Q: The target is a DUF4019 domain-containing protein from a Cellvibrionales bacterium: MNKYFILFVAILWSTLCVSQDRSVESRAMAWLAVVDAGHYTESWQQASGFFKQSVSSKQWAVALSQIRGPLGKVLSREVHHVTPYHSLPGAPDGEYRVVTLTTRFEYKASAIETVSLSNEKNKWVVAGYFIQ

The starting nanobody, numbered sequentially, is: QVQLQESGGGLVQAGGSLRLSCAASGTIFSISAMGWYRQAPGKEREFVATISARGITNYADSVKGRFTISRDNAKNTVYLQMNSLKPEDTAVYYCAVGLVLFVLRGEDAAYWGQGTQVTVSS

Backbone model:
């Protein structure tokens, strides 16, 4: 394989990775806006099939109100990192992206949000969420 | 704050059994996935077992058939029953938690407890 073909393939892969990261970030941010608005049932409806099999809509809405309620409004949020995974423990085989965000809430000045997304039918959908 | 406290480690002879416990607070246990990981000296932390909120379990190949993960939602506790222990099971065992999907990425992705030492002598 000549060196120009290898270089061309590497450039294409790099461009594709950046495009996927922007799509993943956009999907994570859109989902978080639904959560921020207190629309917890809708956030469940938008999530992956695995997510929906793991918790009911009612369980999710109750839990998320308990987690997010005490934090108050989001004052700022920035994507910190997007990490690809081929698999995650305890999850179906597939492609995943883990988005970490640095977030300031009204009543928690320094938080890290983690949004896990799985690829379902060429769409990135939320598969998990965590705040620390 | 999420807090995870492991217990039940100790010294045991090969072929013996131990039961590890992990008490969780600061999280909604009923929707949480819980897991066990271990780290032997000089090695990277490795996956052992997970259990979803609905009780779906997964195991590393090295422990299948010997280890059983379970949960007690009333006590906010997850357990790891370890049978037929081998010297290569010697490690610090860590409990971990996530909402719905279990997330692991070094310093960014998961809460861990302080760990409990398991030592299996020959």
């Amino acid at each position: 394989m000549n060196k120009y073909f290898i270089l061309f393939v590497a450039i294409l892969w790099s461009t594709l990775c950046v495009s996927q990261d922007r799509s993943v970030e956009s999907r994570a941010m859109a989902w978080l806006a639904v959560v921020d608005a207190g629309h917890y049932t809708e956030s469940w409806q938008q999530a992956s099939g695995f997510f929906k099999q793991s918790v009911s809509s009612k369980q999710w809405a109750v839990a998320l109100s308990q987690i997010r309620g005490p934090l108050g409004k989001v004052l700022s949020r920035e994507v910190h990192h997007v990490t690809p995974y081929h698999s995650l423990p305890g999850a179906p085989d597939g492609e995943y992206r883990v988005v970490t965000l640095t977030t300031r809430f009204e009543y928690k000045a320094s938080a890290i949000e983690t949004v896990s997304l799985s690829n379902e039918k060429n769409k990135w959908v939320v598969a998990g969420y965590f705040i620390q | 704050q999420v807090q995870l406290q492991e217990s039940g480690g100790g010294l045991v002879q090969a072929g013996g059994s131990l039961r590890l416990s992990c008490a969780a607070s600061g999280t909604i246990f009923s929707i949480s996935a819980m897991g066990w990981y271990r780290q032997a000296p000089g090695k990277e932390r490795e996956f052992v077992a997970t259990i979803s909120a609905r009780g779906i379990t997964n195991y590393a190949d090295s422990v299948k058939g010997r280890f059983t993960i379970s949960r007690d939602n009333a006590k906010n506790t997850v357990y790891l029953q370890m049978n037929s222990l081998k010297p290569e099971d010697t490690a610090v065992y860590y409990c971990a938690v996530g909402l719905v999907l279990f997330v692991l990425r070094g310093e960014d992705a998961a809460y861990w407890g302080q760990g409990t030492q398991v030592t299996v002598s020959s």

A: All structures and outcomes here are computed predictions, with nothing measured in an assay.

Q: How does the first mutant, I31W with L101Y, fare?

A: It comes out behind the starting template, with no reliable predicted placement. The binder's Ile31 in CDR1 lies against target Val55, Gln59, Trp60 and Ala63, and its Leu101 in CDR3 against Leu88, Ala91, Tyr96 and Ala127. Bulky rings may crowd either spot.

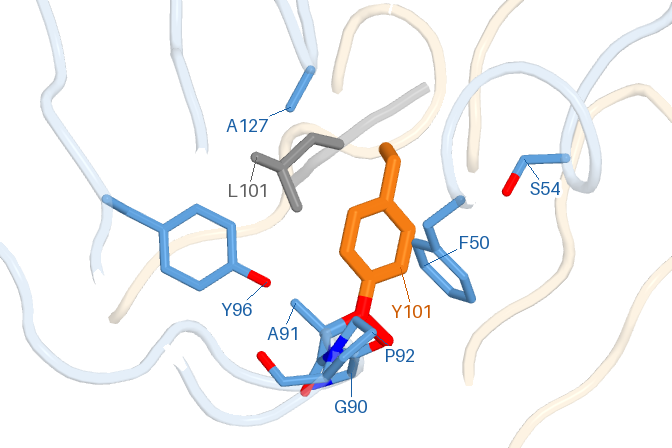
L101Y near target Ala91, Tyr96 and Ala127, with the old side chain gray, the new orange and target residues blue. The close-ups each come from a single predicted structure, whose polar contacts are dashed; only those that persist from model to model count as bonds in the text.

Q: What about I28K with L104I?

A: The prediction puts it behind, and its position is uncertain. Binder Ile28 meets target Ala63, Gln66 and Ile67, a largely nonpolar helical patch that may suit a charge poorly. The branching change at binder Leu104, against target Pro89, could also matter.

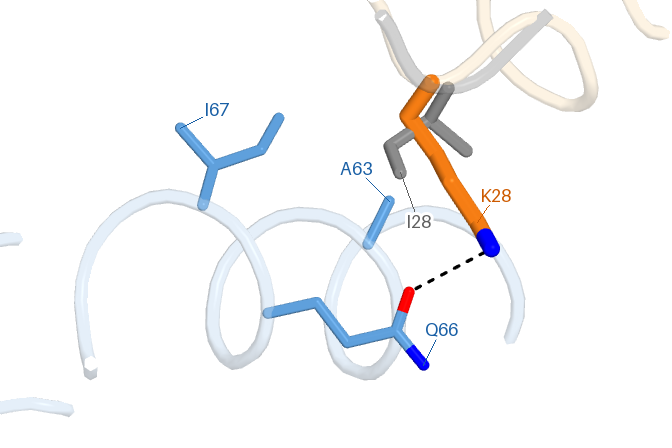
I28K beside target Ala63, Gln66 and Ile67.

Q: And R54Y, R105T, D108N and Y111I together?

A: This mutant falls far behind, without a dependable docking. In the template, CDR2's Arg54 hydrogen-bonds to the backbone of target Gln53 and Ser54. In CDR3, Arg105 meets target Thr83 and Tyr85, Asp108 meets Thr100, and Tyr111 meets Phe130 and Gln132. No single substitution can be blamed.

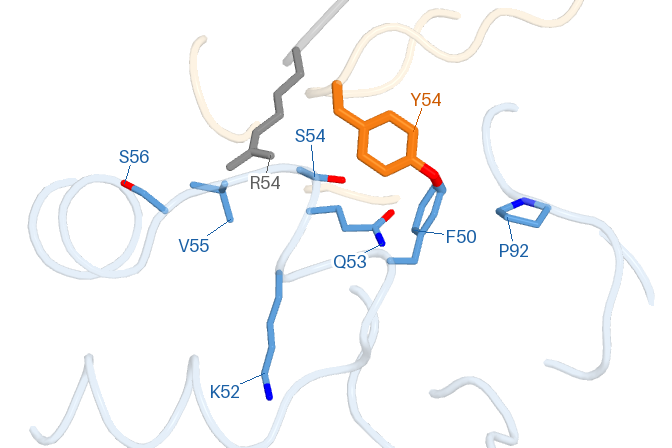
R54Y near target Gln53 and Ser54.

Q: What do G98M and V100I do?

A: They come out behind, leaving the placement unresolved. Binder Gly98 grazes target Phe130, while Val100 nestles against target Phe51, Val55 and Trp60. Both substitutions add bulk, perhaps more than fits.

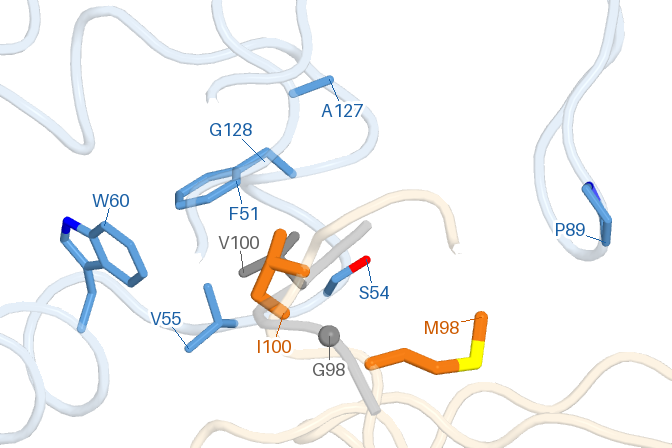
V100I and G98M near target Phe51, Val55 and Trp60.

Q: Next, L99N with Y111F?

A: The prediction is about level. Binder Leu99 touches target Ile67, Tyr129 and Phe130; asparagine instead hydrogen-bonds to Ser116 and lies along Gly128 and Tyr129, possibly an even trade. Binder Phe111 keeps the tyrosine's partners, so the hydroxyl seems dispensable here.

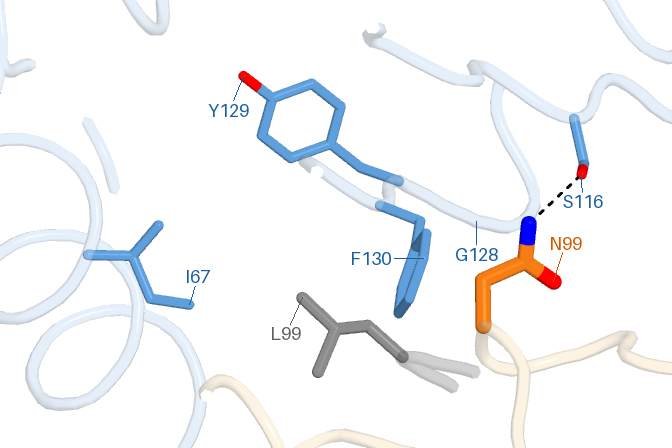
L99N among target Ile67, Ser116, Tyr129 and Phe130.

Q: And L99S with Y111H?

A: Roughly a tie. Binder Ser99 retains target Tyr129 and Phe130 but loses Ile67, and His111 retains Phe130 but loses Gln132. A new backbone hydrogen bond from binder Arg54 to target Ser54 may compensate.

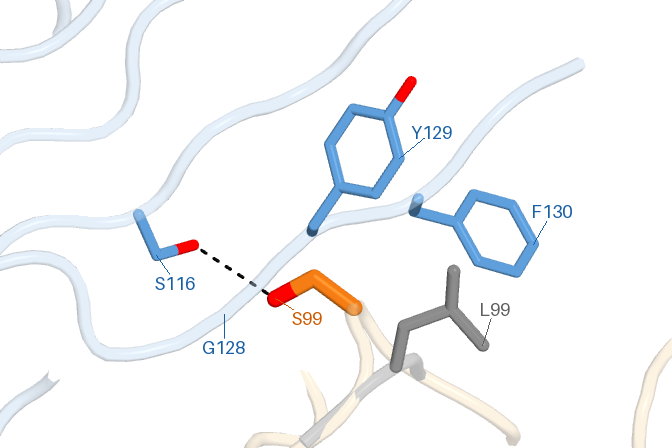
L99S near target Tyr129 and Phe130, with the old binder laid onto the new pose.

Q: What happens with T27I, V100G, L101P and F102G?

A: The mutant comes out far ahead in the prediction and becomes the template. The binder shifts, and its Pro101 takes over target Phe51 and Val55 from Val100, also touching Ser54. The new glycines make only glancing contacts, while binder position 27, previously without a steady partner, reaches target Phe130. Flexible glycines around a rigid proline may help CDR3 fit, though no substitution is isolated.

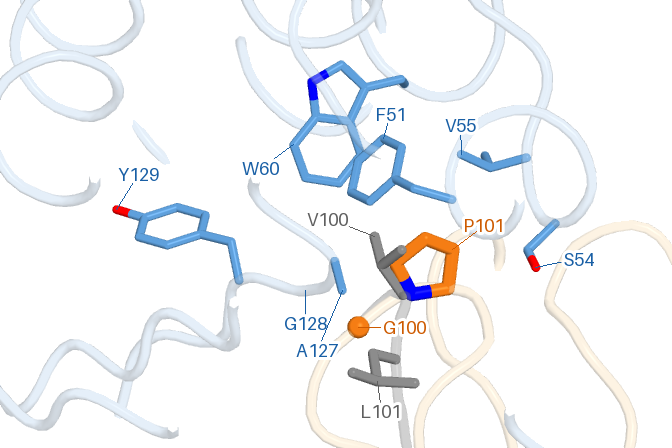
L101P and V100G near target Phe51, Ser54 and Val55, with the old binder laid onto the new pose.

Q: How about A53R with V103L?

A: It lands far behind, with no trustworthy placement. Binder Ala53 touches target Val55 and shares a backbone hydrogen bond with Ser54, while Val103 sits among target Phe50, Leu88 and Ala127. Either site may lack room for a longer side chain.

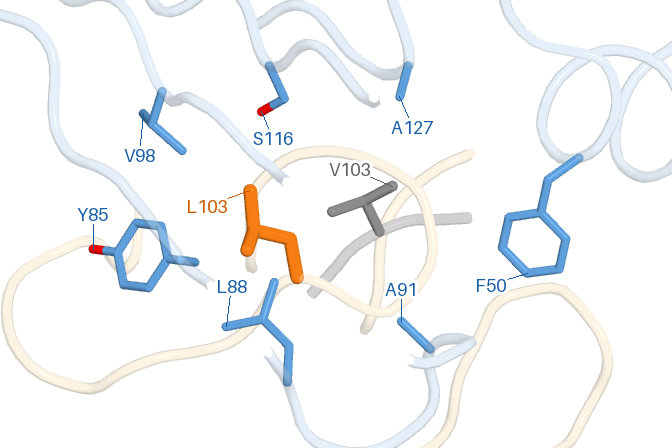
V103L among target Phe50, Leu88 and Ala127.

Q: And I28V, G98P, G102Y and Y111Q?

A: Far behind, and the complex is uncertain. The template's Ile28 touches target Ile67, and its Tyr111 rests on Phe130 and hydrogen-bonds to Gln132. Binder Gly98 and Gly102 only brush the target, but replacing them could restrict the loop's shape.

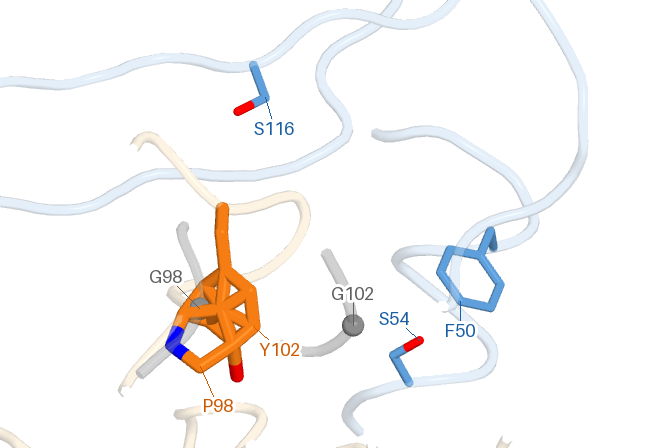
G102Y and G98P near target Phe50 and Ser54, with the mutant laid onto the template's pose.

Q: What of P101Y with Y111W?

A: The prediction places it far behind and cannot settle its position. Tyrosine removes the compact binder proline facing target Phe51, Ser54 and Val55, and tryptophan enlarges the ring beside target Phe130. Either could disturb the fit.

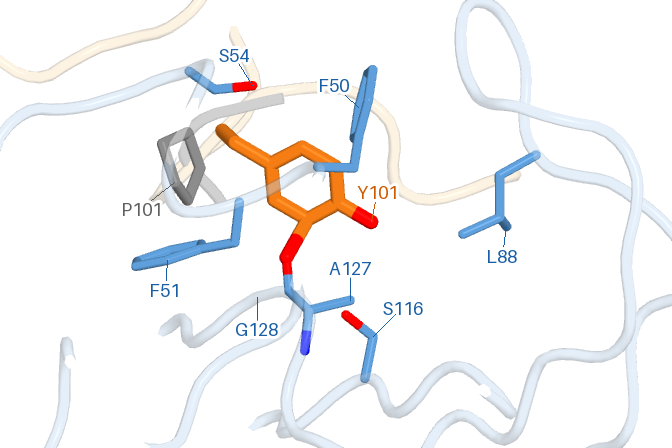
P101Y near target Phe51 and Ser54.

Q: Then A53S with E107N?

A: It comes out about even. Binder Ser53 hydrogen-bonds to the backbone of target Ser54, as alanine did, but gives up Val55. At binder position 107, asparagine only skims target Tyr85, which glutamate lay against. Neither weakened contact appears essential.

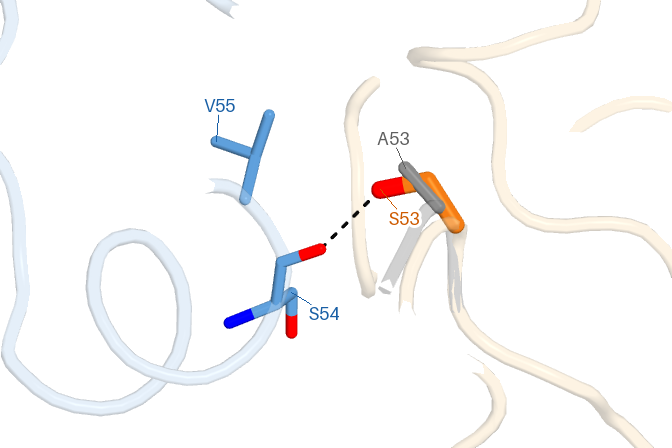
A53S beside target Ser54 and Val55.

Q: And I31W, L99Y, P101V and D108S?

A: This mutant trails far behind, with no reliable docking. Tryptophan may crowd binder Ile31's site against target Val55, Trp60 and Ala63, and valine lacks Pro101's backbone constraint. Binder Leu99, backbone-bonded to target Tyr129, and Asp108, grazing Tyr85, change too, so the cause stays open.

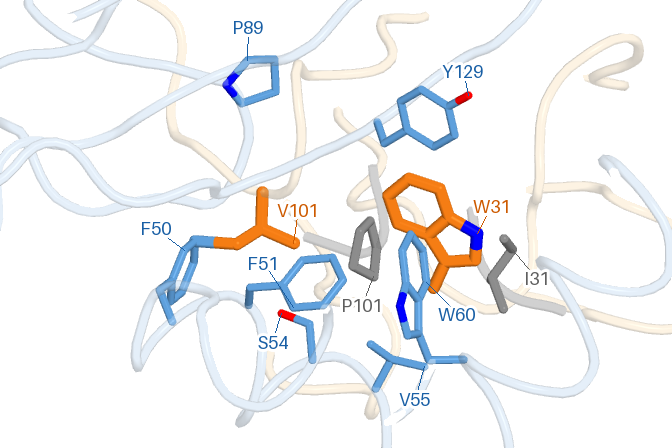
I31W and P101V near target Phe51, Val55 and Trp60.

Q: What comes of N58Y with V103P?

A: The pair comes out ahead and is carried into the template. In CDR2, Asn58 touches only target Gly90, whereas tyrosine spreads across Phe50, Gly90, Ala91 and Pro92. Binder Pro103 keeps target Phe50 and Leu88, exchanging Ala127 for Ala91 and Ser116. The binder shifts again, and its Ile27 leaves target Phe130. Broader nonpolar coverage plausibly helps, with the credit undivided.

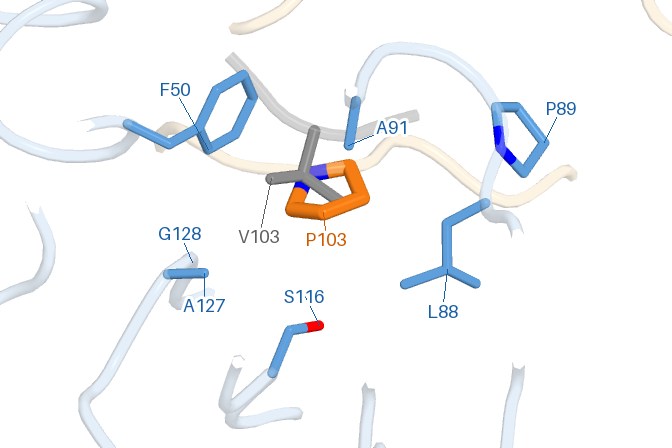
V103P among target Phe50, Leu88, Ala91 and Ser116.

Q: What about R105L with Y111F?

A: It drops far behind. Binder Arg105 hydrogen-bonds to target Tyr85 and lies against it, Leu88 and Val98; leucine keeps Leu88 and Val98 but loses Tyr85. Binder Phe111 gains target Phe130 and Gln132, which evidently does not make up the difference.

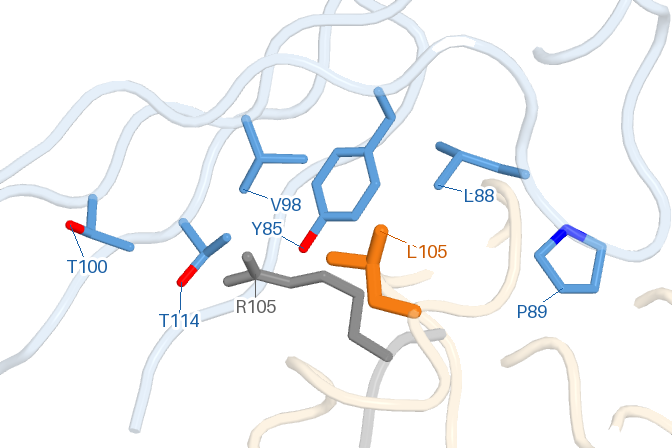
R105L near target Tyr85, Leu88 and Val98.

Q: And I28K with R105L?

A: The prediction leaves it far behind. The binder moves, its Lys28 loses isoleucine's contact with target Gln66, and its Leu105 misses Tyr85 and only brushes Leu88, Val98 and Ser116. Both R105L mutants lose the Tyr85 hydrogen bond, which suggests it matters, although each carries another substitution.

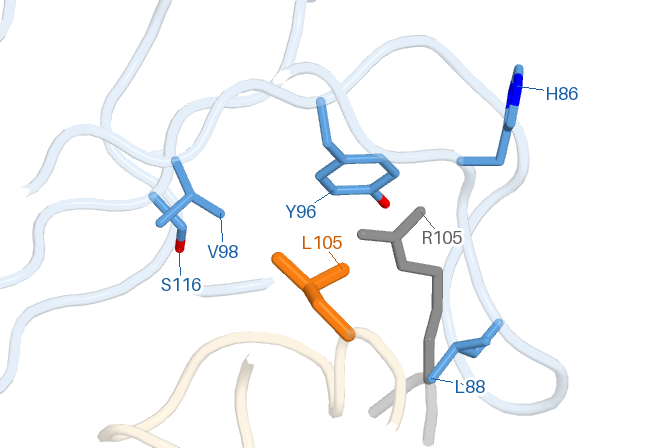
R105L near target Leu88, Val98 and Ser116, with the old binder laid onto the new pose.

Q: Which design is best overall?

A: The template carrying T27I, N58Y, V100G, L101P, F102G and V103P comes out far ahead of the start, with a confidently predicted interface.

Its sequence is: QVQLQESGGGLVQAGGSLRLSCAASGIIFSISAMGWYRQAPGKEREFVATISARGITYYADSVKGRFTISRDNAKNTVYLQMNSLKPEDTAVYYCAVGLGPGPLRGEDAAYWGQGTQVTVSS

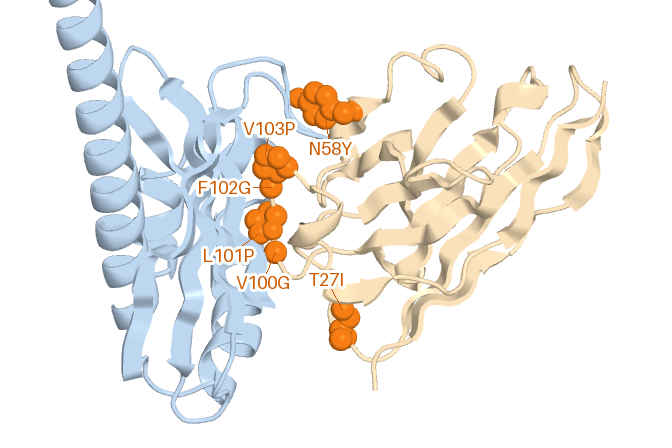
The final complex, with the target pale blue, the binder pale orange and side chains that differ from the start as orange spheres.

Q: What does this target want from a binder?

A: The predictions favor compact nonpolar side chains on its hydrophobic patches: binder Ile31 and Pro101 against target Val55 and Trp60, and Pro103 against Phe50 and Leu88, with glycines at binder positions 100 and 102. An aromatic ring at binder position 58 suits the target loop from Gly90 to Pro92.

Polar anchors complete the modelled fit: binder Arg54 bonds to the target backbone at Lys52, Arg105 bonds to Tyr85, and the CDR3 backbone bonds to Pro89, Tyr129, Ile131 and Gln132. Binder positions 99 and 111 tolerate some variation, at least in the starting design.

The predictions disfavor mutants with large aromatics at binder positions 31 or 101, lysine at 28, or replacements for Gly98 or Arg105, though each was tried only alongside other substitutions.